# Mutating a nanobody against a Leptospira antitoxin

Let's begin with an aspartate. It sat in a loop of our target, the antitoxin component of a Leptospira toxin-antitoxin system, and four consecutive residues of the starting nanobody reached it with backbone hydrogen bonds. Every structure and binding outcome here came from computational prediction, not measurement.

The target: MSEEIYERFEFIQESIVIIQTRFEKIKFPDDLINSNDGITILDSIAMRIQAIGDNIKSVVKLDDKFLNKYPDTDWEKIMKMRDVISHHYEGLDHEIIFNICKNKIPELKQSVEFILKLRNGV

The starting nanobody, our first baseline: EVQLQASGGGLVQAGGSLRLSCAASRSDVQIYNMGWYRQAPGKQRELVASIGFKGGTSYPDSVKGRFAISRDNAENTVYLQMNSLKPEDTAVYYCNTITLDAEEFWGQGTQVTVSS

Here is the predicted structure of the unmutated complex.
């Protein structure tokens, strides 16, 4: 049970690294839509944000009380990020994706790193 | 090494209130998270409140609206205000801290007994 939860956080950490690496090339929201390279980055980041939300939902399903230990992170809001992204059929909102990468991913990174440290320290 | 001292337990009638406190032995240790757990006889220990260093709080549904956690970062102390107590809240209550270095410490418990 707890090992599977920490494996989910390892996947989240991998997704964060990929998002941040690809986001390094992006200075303005419109960079995500003004070229084929920008659109490729947008699509890649959107898939990784979806994967993060899916893995958090899996953590809740495995142990619905685990995330209660980490109240400074709004886990419900993180899970809802995937719902915004999954409206692909009408196009991705690049300004929302840009804001997630700039403002929410760094916060999540800190929480995930701390949680993974606890596995090793406990 | 951080030692945690929990206090404030006791006997109270249903509908009453208690305020628990838990102080860390060292004020120079930076605490990331603080929490209260409880364990009734024959049951698993369960989290009843947590608070992060940014002030975020979390409660299970069984106590939400009745319990309130707070912290004093200058004193490295966490408090649990317990209102509208029920006999099923009877348990030993333990405080817990997690330091910024991801070290977890537990206090010795304080007994809370709620009579009908």
């Amino acid at each position: 049970m707890s090992e599977e939860i920490y494996e989910r956080f390892e996947f989240i950490q991998e997704s964060i690294v990929i998002i941040q690496t690809r986001f390094e090339k992006i200075k303005f929201p419109d960079d995500l839509i003004n070229s084929n390279d920008g659109i490729t980055i947008l699509d890649s980041i959107a898939m990784r944000i979806q994967a993060i939300g899916d893995n958090i939902k899996s953590v809740v399903k495995l142990d619905d009380k685990f995330l209660n230990k980490y109240p400074d992170t709004d886990w419900e809001k993180i899970m809802k990020m995937r719902d915004v992204i999954s409206h692909h059929y009408e196009g991705l909102d690049h300004e929302i994706i840009f804001n997630i990468c700039k403002n929410k991913i760094p916060e999540l990174k800190q929480s995930v790193e701390f949680i993974l440290k606890l596995r090793n320290g406990v | 090494e951080v030692q945690l001292q929990a206090s404030g337990g006791g006997l109270v009638q249903a509908g009453g209130s208690l305020r628990l406190s838990c102080a860390a032995s060292r004020s120079d240790v930076q605490i990331y998270n603080m929490g209260w757990y409880r364990q009734a006889p024959g049951k698993q220990r369960e989290l009843v409140a947590s608070i992060g260093f940014k002030g975020g709080t979390s409660y299970p549904d069984s106590v939400k609206g009745r319990f309130a956690i707070s912290r004093d970062n200058a004193e490295n102390t966490v408090y649990l205000q317990m209102n509208s107590l029920k006999p099923e809240d009877t348990a030993v209550y333990y405080c817990n801290t997690i330091t910024l270095d991801a070290e977890e410490f537990w206090g010795q418990g304080t007994q809370v007994t709620v009579s009908s």

Numbering ran sequentially along each chain, without an antibody scheme. That aspartate was Asp72, held by binder residues 53 to 56 in CDR2. Nearby, the binder's Ser50 and Ser58 hydrogen-bonded to target Asn68, while CDR1 and CDR3 met a target helix bearing Phe114, Lys117 and Leu118. All mutations were in the binder, each variant being built on the baseline, the best design so far.

## Phenylalanine at 32, threonine at 50 and 56

Phenylalanine in place of Tyr32, with threonine in place of both Ser50 and Gly56, was predicted to be deleterious. The original residues had contacted target Phe114, Asn68 and Asp72, respectively. No reliable binding arrangement emerged, and the blame could not be divided among the three.

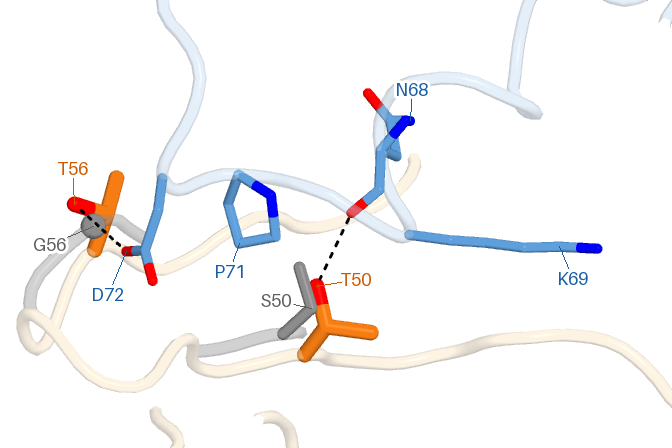
Threonine in place of Ser50 and Gly56 near target Asn68 and Asp72, with old side chains gray, new ones orange and target residues blue. Each close-up shows one of several predicted models, with close polar atoms joined by dashes; the description keeps to bonds found in a majority of the models.

## Leucine at 53

The calculation disfavored leucine in place of Phe53. This CDR2 residue had bonded to target Asp72 through its backbone, which leucine could also supply, so the contacts did not explain why the variant's placement became uncertain.

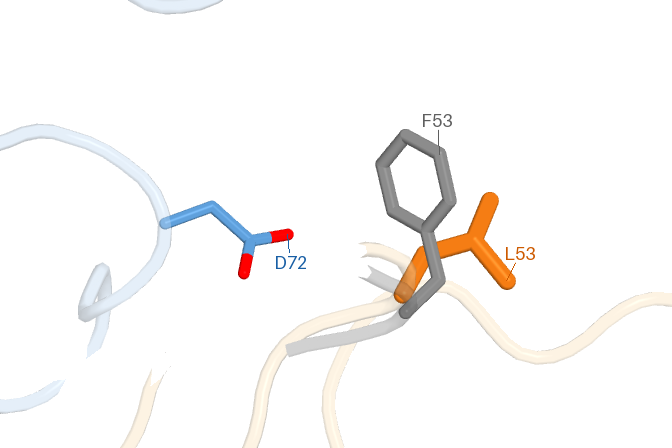
Leucine in place of Phe53, beside target Asp72.

## Proline at 100

Proline in place of Leu100 was predicted to be neutral, and the baseline stayed. Either residue at this CDR3 position merely grazed target Phe114.

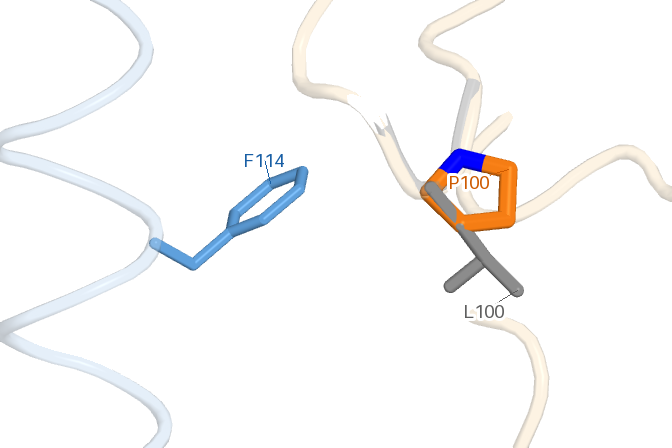
Proline in place of Leu100, near target Phe114.

## Tyrosine at 33, serine at 56, asparagine at 58

Next came tyrosine in place of Asn33, serine in place of Gly56 and asparagine in place of Ser58, together computed to be unfavorable. The originals had hydrogen-bonded to target Lys69, Asp72 and Asn68, respectively. Perhaps that network was disturbed, but the modelled complex was too uncertain to tell.

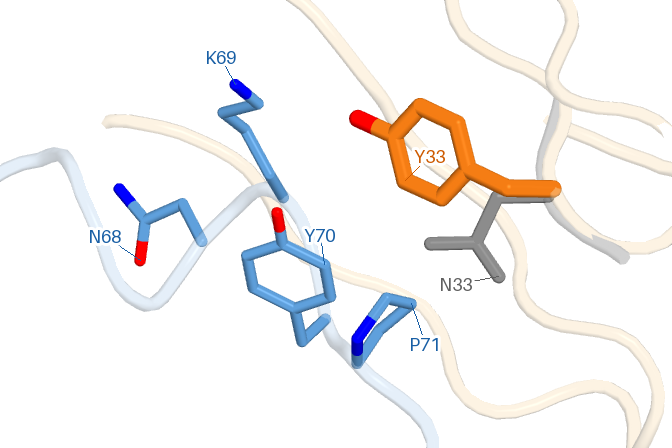
Tyrosine in place of Asn33, overlaid on the baseline pose by target Lys69 and Tyr70.

## Leucine at 32, proline at 50, aspartate at 104

Leucine in place of Tyr32, proline in place of Ser50 and aspartate in place of Glu104 were jointly disfavored by the calculation. Tyr32 had rested on target Phe114, and Glu104 had brushed target Val122. Proline lacked the hydroxyl of Ser50, which had bonded to target Asn68's backbone. That made it a suspect, though no dependable complex was available to check.

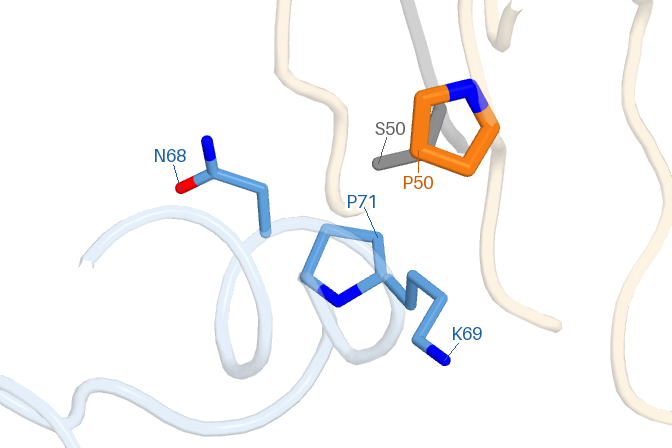
Proline in place of Ser50, near target Asn68, Lys69 and Pro71.

## Arginine at 55

Arginine in place of Gly55 was predicted to be deleterious. The glycine backbone had bonded to target Asp72, whereas this variant could not be placed with confidence. Glycine's unusual backbone freedom may have suited the turn around the aspartate.

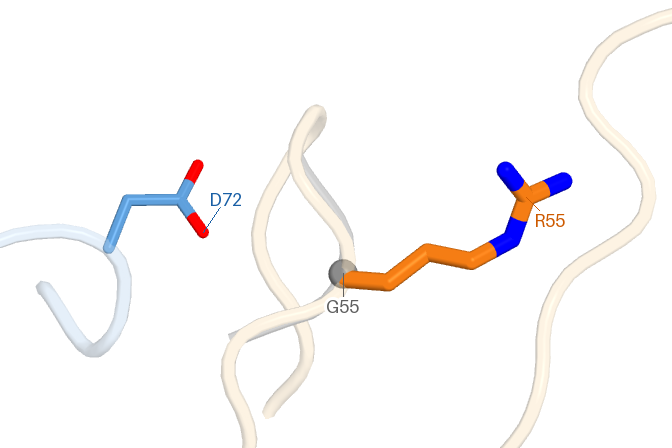
Arginine in place of Gly55, beside target Asp72.

## Valine at 100

Valine in place of Leu100 was computed to be favorable and entered the baseline. It still only grazed target Phe114, now brushing target Lys117 too. Such faint contacts offered little explanation for the gain.

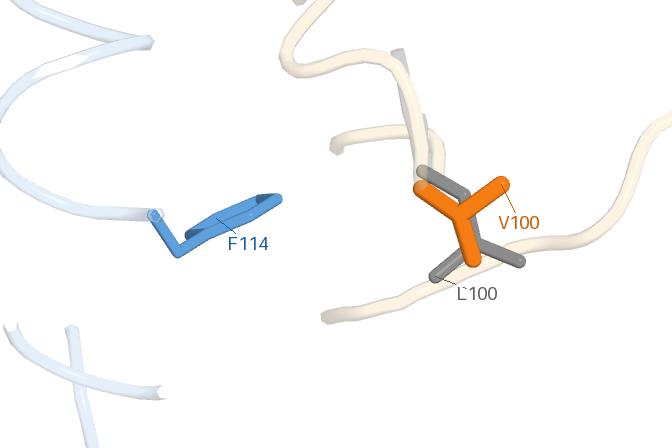
Valine in place of Leu100, near target Phe114.

## Lysine at 32

What about lysine in place of Tyr32? The calculation strongly disfavored it. An aromatic ring in CDR1 had lain against target Phe114, and with a flexible, charged chain there, no convincing complex formed. In this baseline, the ring may have supplied packing that its neighbors could not.

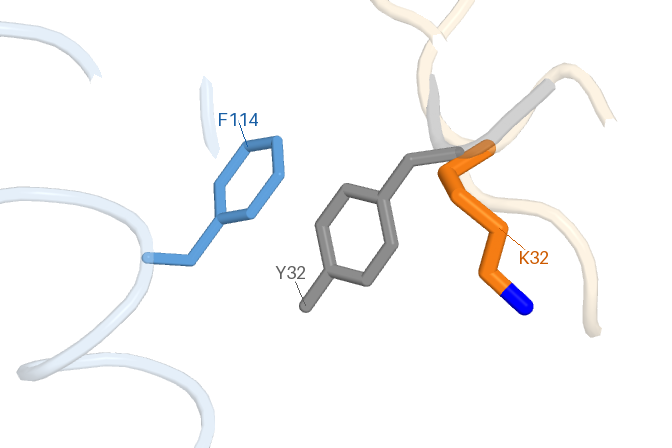
Lysine in place of Tyr32, overlaid on the baseline pose by target Phe114.

## Lysine at 32, isoleucine at 33, leucine at 53

Now consider lysine in place of Tyr32, isoleucine in place of Asn33 and leucine in place of Phe53. The combination was predicted to be beneficial, and all three were carried forward.

Where Asn33 had bonded to the backbone of target Lys69, Ile33 nestled against target Tyr70 and Phe114. Lys32 also lay against Phe114, and Leu53 kept the backbone bond to target Asp72. Elsewhere, binder Leu47 gained contact with Lys69, while Gly55 lost its bond to Asp72.

Remember that the lysine and leucine had each been disfavored alone. Isoleucine's hydrophobic fit against two aromatic rings plausibly compensated, but it was never tested separately, so the credit belonged to the combination.

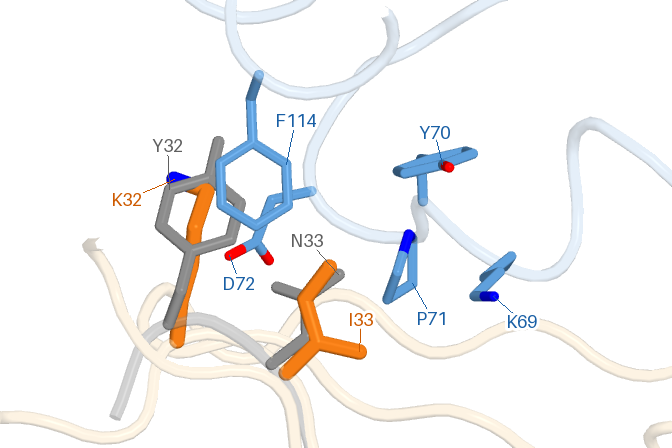
Isoleucine in place of Asn33 and lysine in place of Tyr32, near target Lys69, Tyr70 and Phe114.

## Isoleucine at 55, glutamine at 98, histidine at 104

Isoleucine in place of Gly55, glutamine in place of Ile98 and histidine in place of Glu104 were computed to be strongly unfavorable. In CDR3, Ile98 had pressed against target Lys69, Phe114 and Leu118, which the polar glutamine only skimmed. Glu104 had formed a salt bridge with Lys69 in this baseline; histidine leaned on target Val122 instead. Position 55 stayed marginal, and the whole binder shifted. Losing both hydrophobic packing and a charge pair probably contributed.

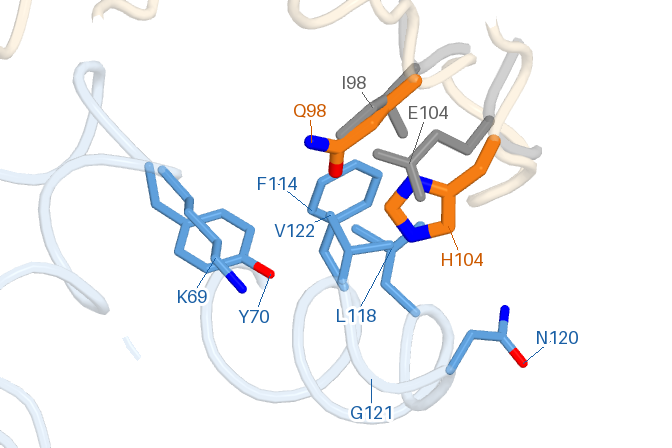
Glutamine in place of Ile98 and histidine in place of Glu104, near target Lys69, Phe114, Leu118 and Val122.

## Arginine at 52, serine at 55, isoleucine at 99

Arginine in place of Gly52, serine in place of Gly55 and isoleucine in place of Thr99 were predicted to be highly deleterious. Both glycines had lightly touched target Asp72, and Thr99 had skimmed target Phe114. The variant had no trustworthy placement, possibly because added side chains crowded or reshaped CDR2.

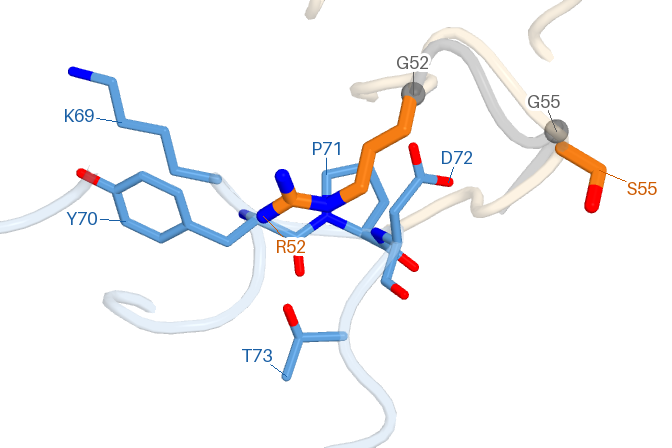
Arginine in place of Gly52 and serine in place of Gly55, overlaid on the baseline pose by target Pro71 and Asp72.

## Arginine at 103

Arginine in place of Glu103 was favored by the calculation and joined the baseline. Neither residue at this CDR3 position touched the target consistently, so the contacts left the gain unexplained. A longer-range effect of reversing the charge was one possibility.

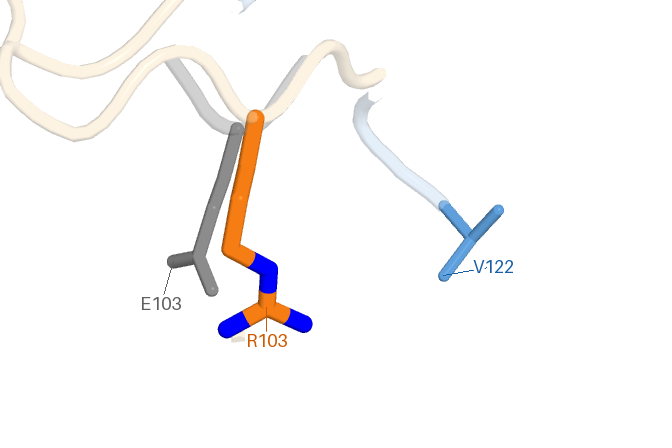
Arginine in place of Glu103, with target Val122.

## Tryptophan at 103

With tryptophan in place of Arg103, the computed result was unfavorable. Again, neither made lasting contact. This fitted a preference for positive charge here without establishing one.

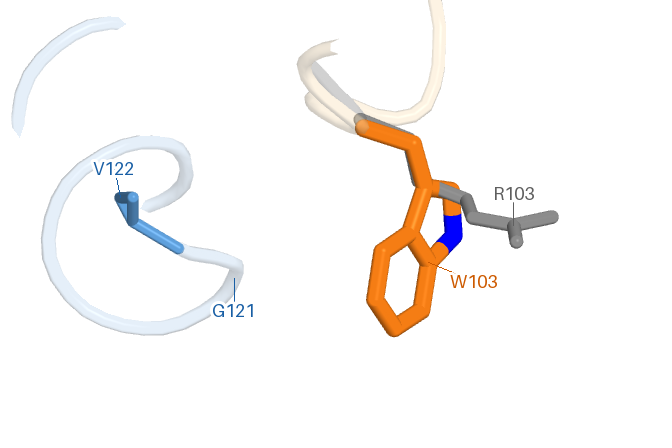
Tryptophan in place of Arg103, with target Gly121 and Val122.

## Phenylalanine at 100

Phenylalanine in place of Val100 came out neutral in the prediction, so valine stayed. The larger ring, like valine, made only glancing contact with target Phe114.

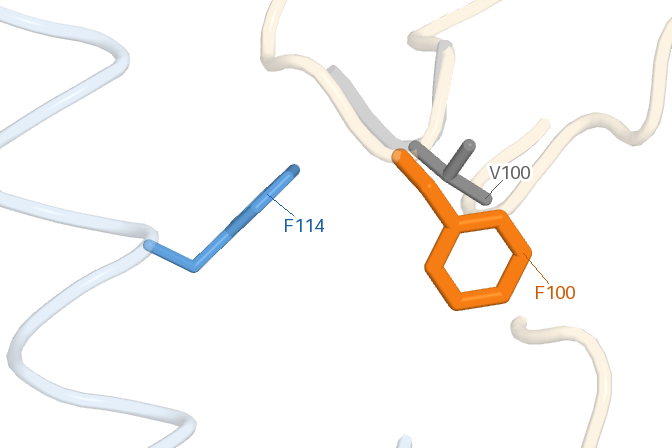
Phenylalanine in place of Val100, near target Phe114.

## Lysine at 53, tyrosine at 102, leucine at 104

Lysine in place of Leu53, tyrosine in place of Ala102 and leucine in place of Glu104 were together disfavored by the calculation. Lys53 retained the backbone bond to target Asp72, and Tyr102, like alanine, met target Phe114, Lys117 and Leu118. Leu104, however, gave up the salt bridge to target Lys69. Binder Ile98 also lost Lys69, and Ile33 traded Phe114 for target Pro71. These losses likely mattered, though no single mutation was isolated.

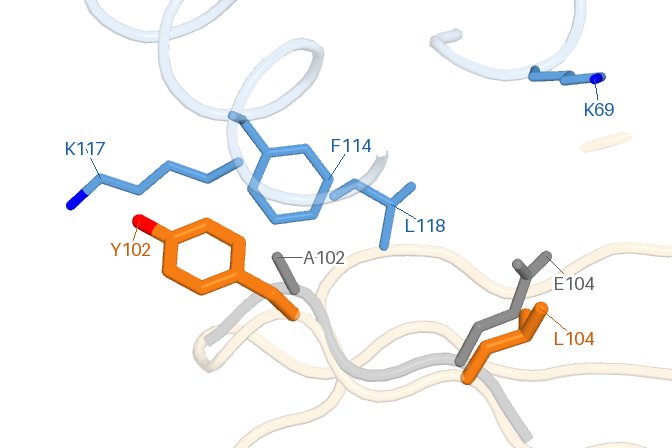
Tyrosine in place of Ala102 and leucine in place of Glu104, with target Lys69, Phe114, Lys117 and Leu118.

## Asparagine at 58

Asparagine in place of Ser58 was predicted to be neutral and was not kept. Both packed against target Asn68 and Pro71 and hydrogen-bonded to Asn68, the asparagine reaching its backbone. Binder Ile33 gained Pro71, while framework Glu46 lost a salt bridge to target Lys65 and Leu47 lost target Lys69.

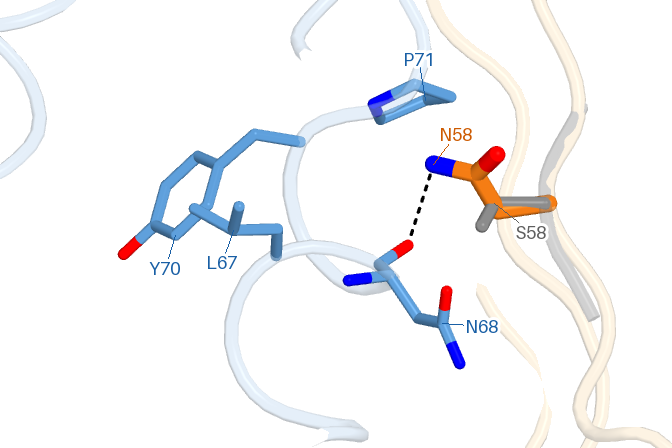
Asparagine in place of Ser58, near target Asn68 and Pro71.

## What this target wanted

The best design overall: EVQLQASGGGLVQAGGSLRLSCAASRSDVQIKIMGWYRQAPGKQRELVASIGLKGGTSYPDSVKGRFAISRDNAENTVYLQMNSLKPEDTAVYYCNTITVDAREFWGQGTQVTVSS

It carried Lys32, Ile33, Leu53, Val100 and Arg103, and was computed to be far more favorable than the start, with a confidently predicted interface.

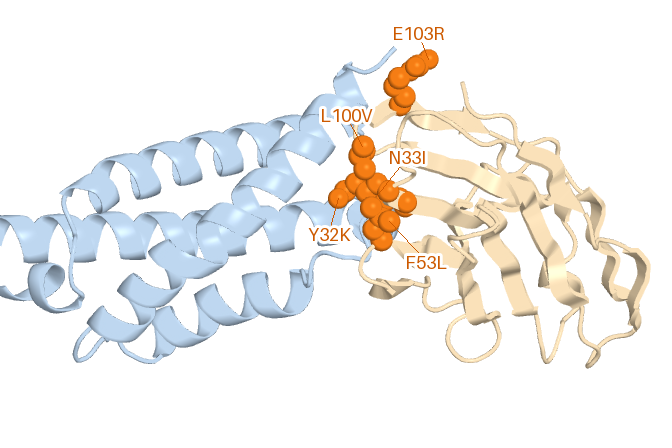
The final complex, with the target pale blue, the binder pale orange and mutated side chains as orange spheres.

So what should you take away? The predictions favored hydrophobic side chains around target Phe114: binder Ile33, also reaching target Tyr70, and Ile98 and Ala102, also reaching target Leu118. Around that patch, they favored binder Glu104 and Glu46 opposite target Lys69 and Lys65, with packing from framework Leu47 and Pro60. Small polar residues at 50 and 58 suited target Asn68, while the backbone at 53, 54 and 56 held target Asp72. Val100 and Arg103 were preferred for reasons the contacts did not reveal.

The predictions argued against variants that replaced CDR2 glycines or Ser50, made position 98 polar, or altered Glu104, although most of that evidence came from combined mutations. They also depended on context: Lys32 and Leu53, each disfavored alone, were favored together alongside Ile33.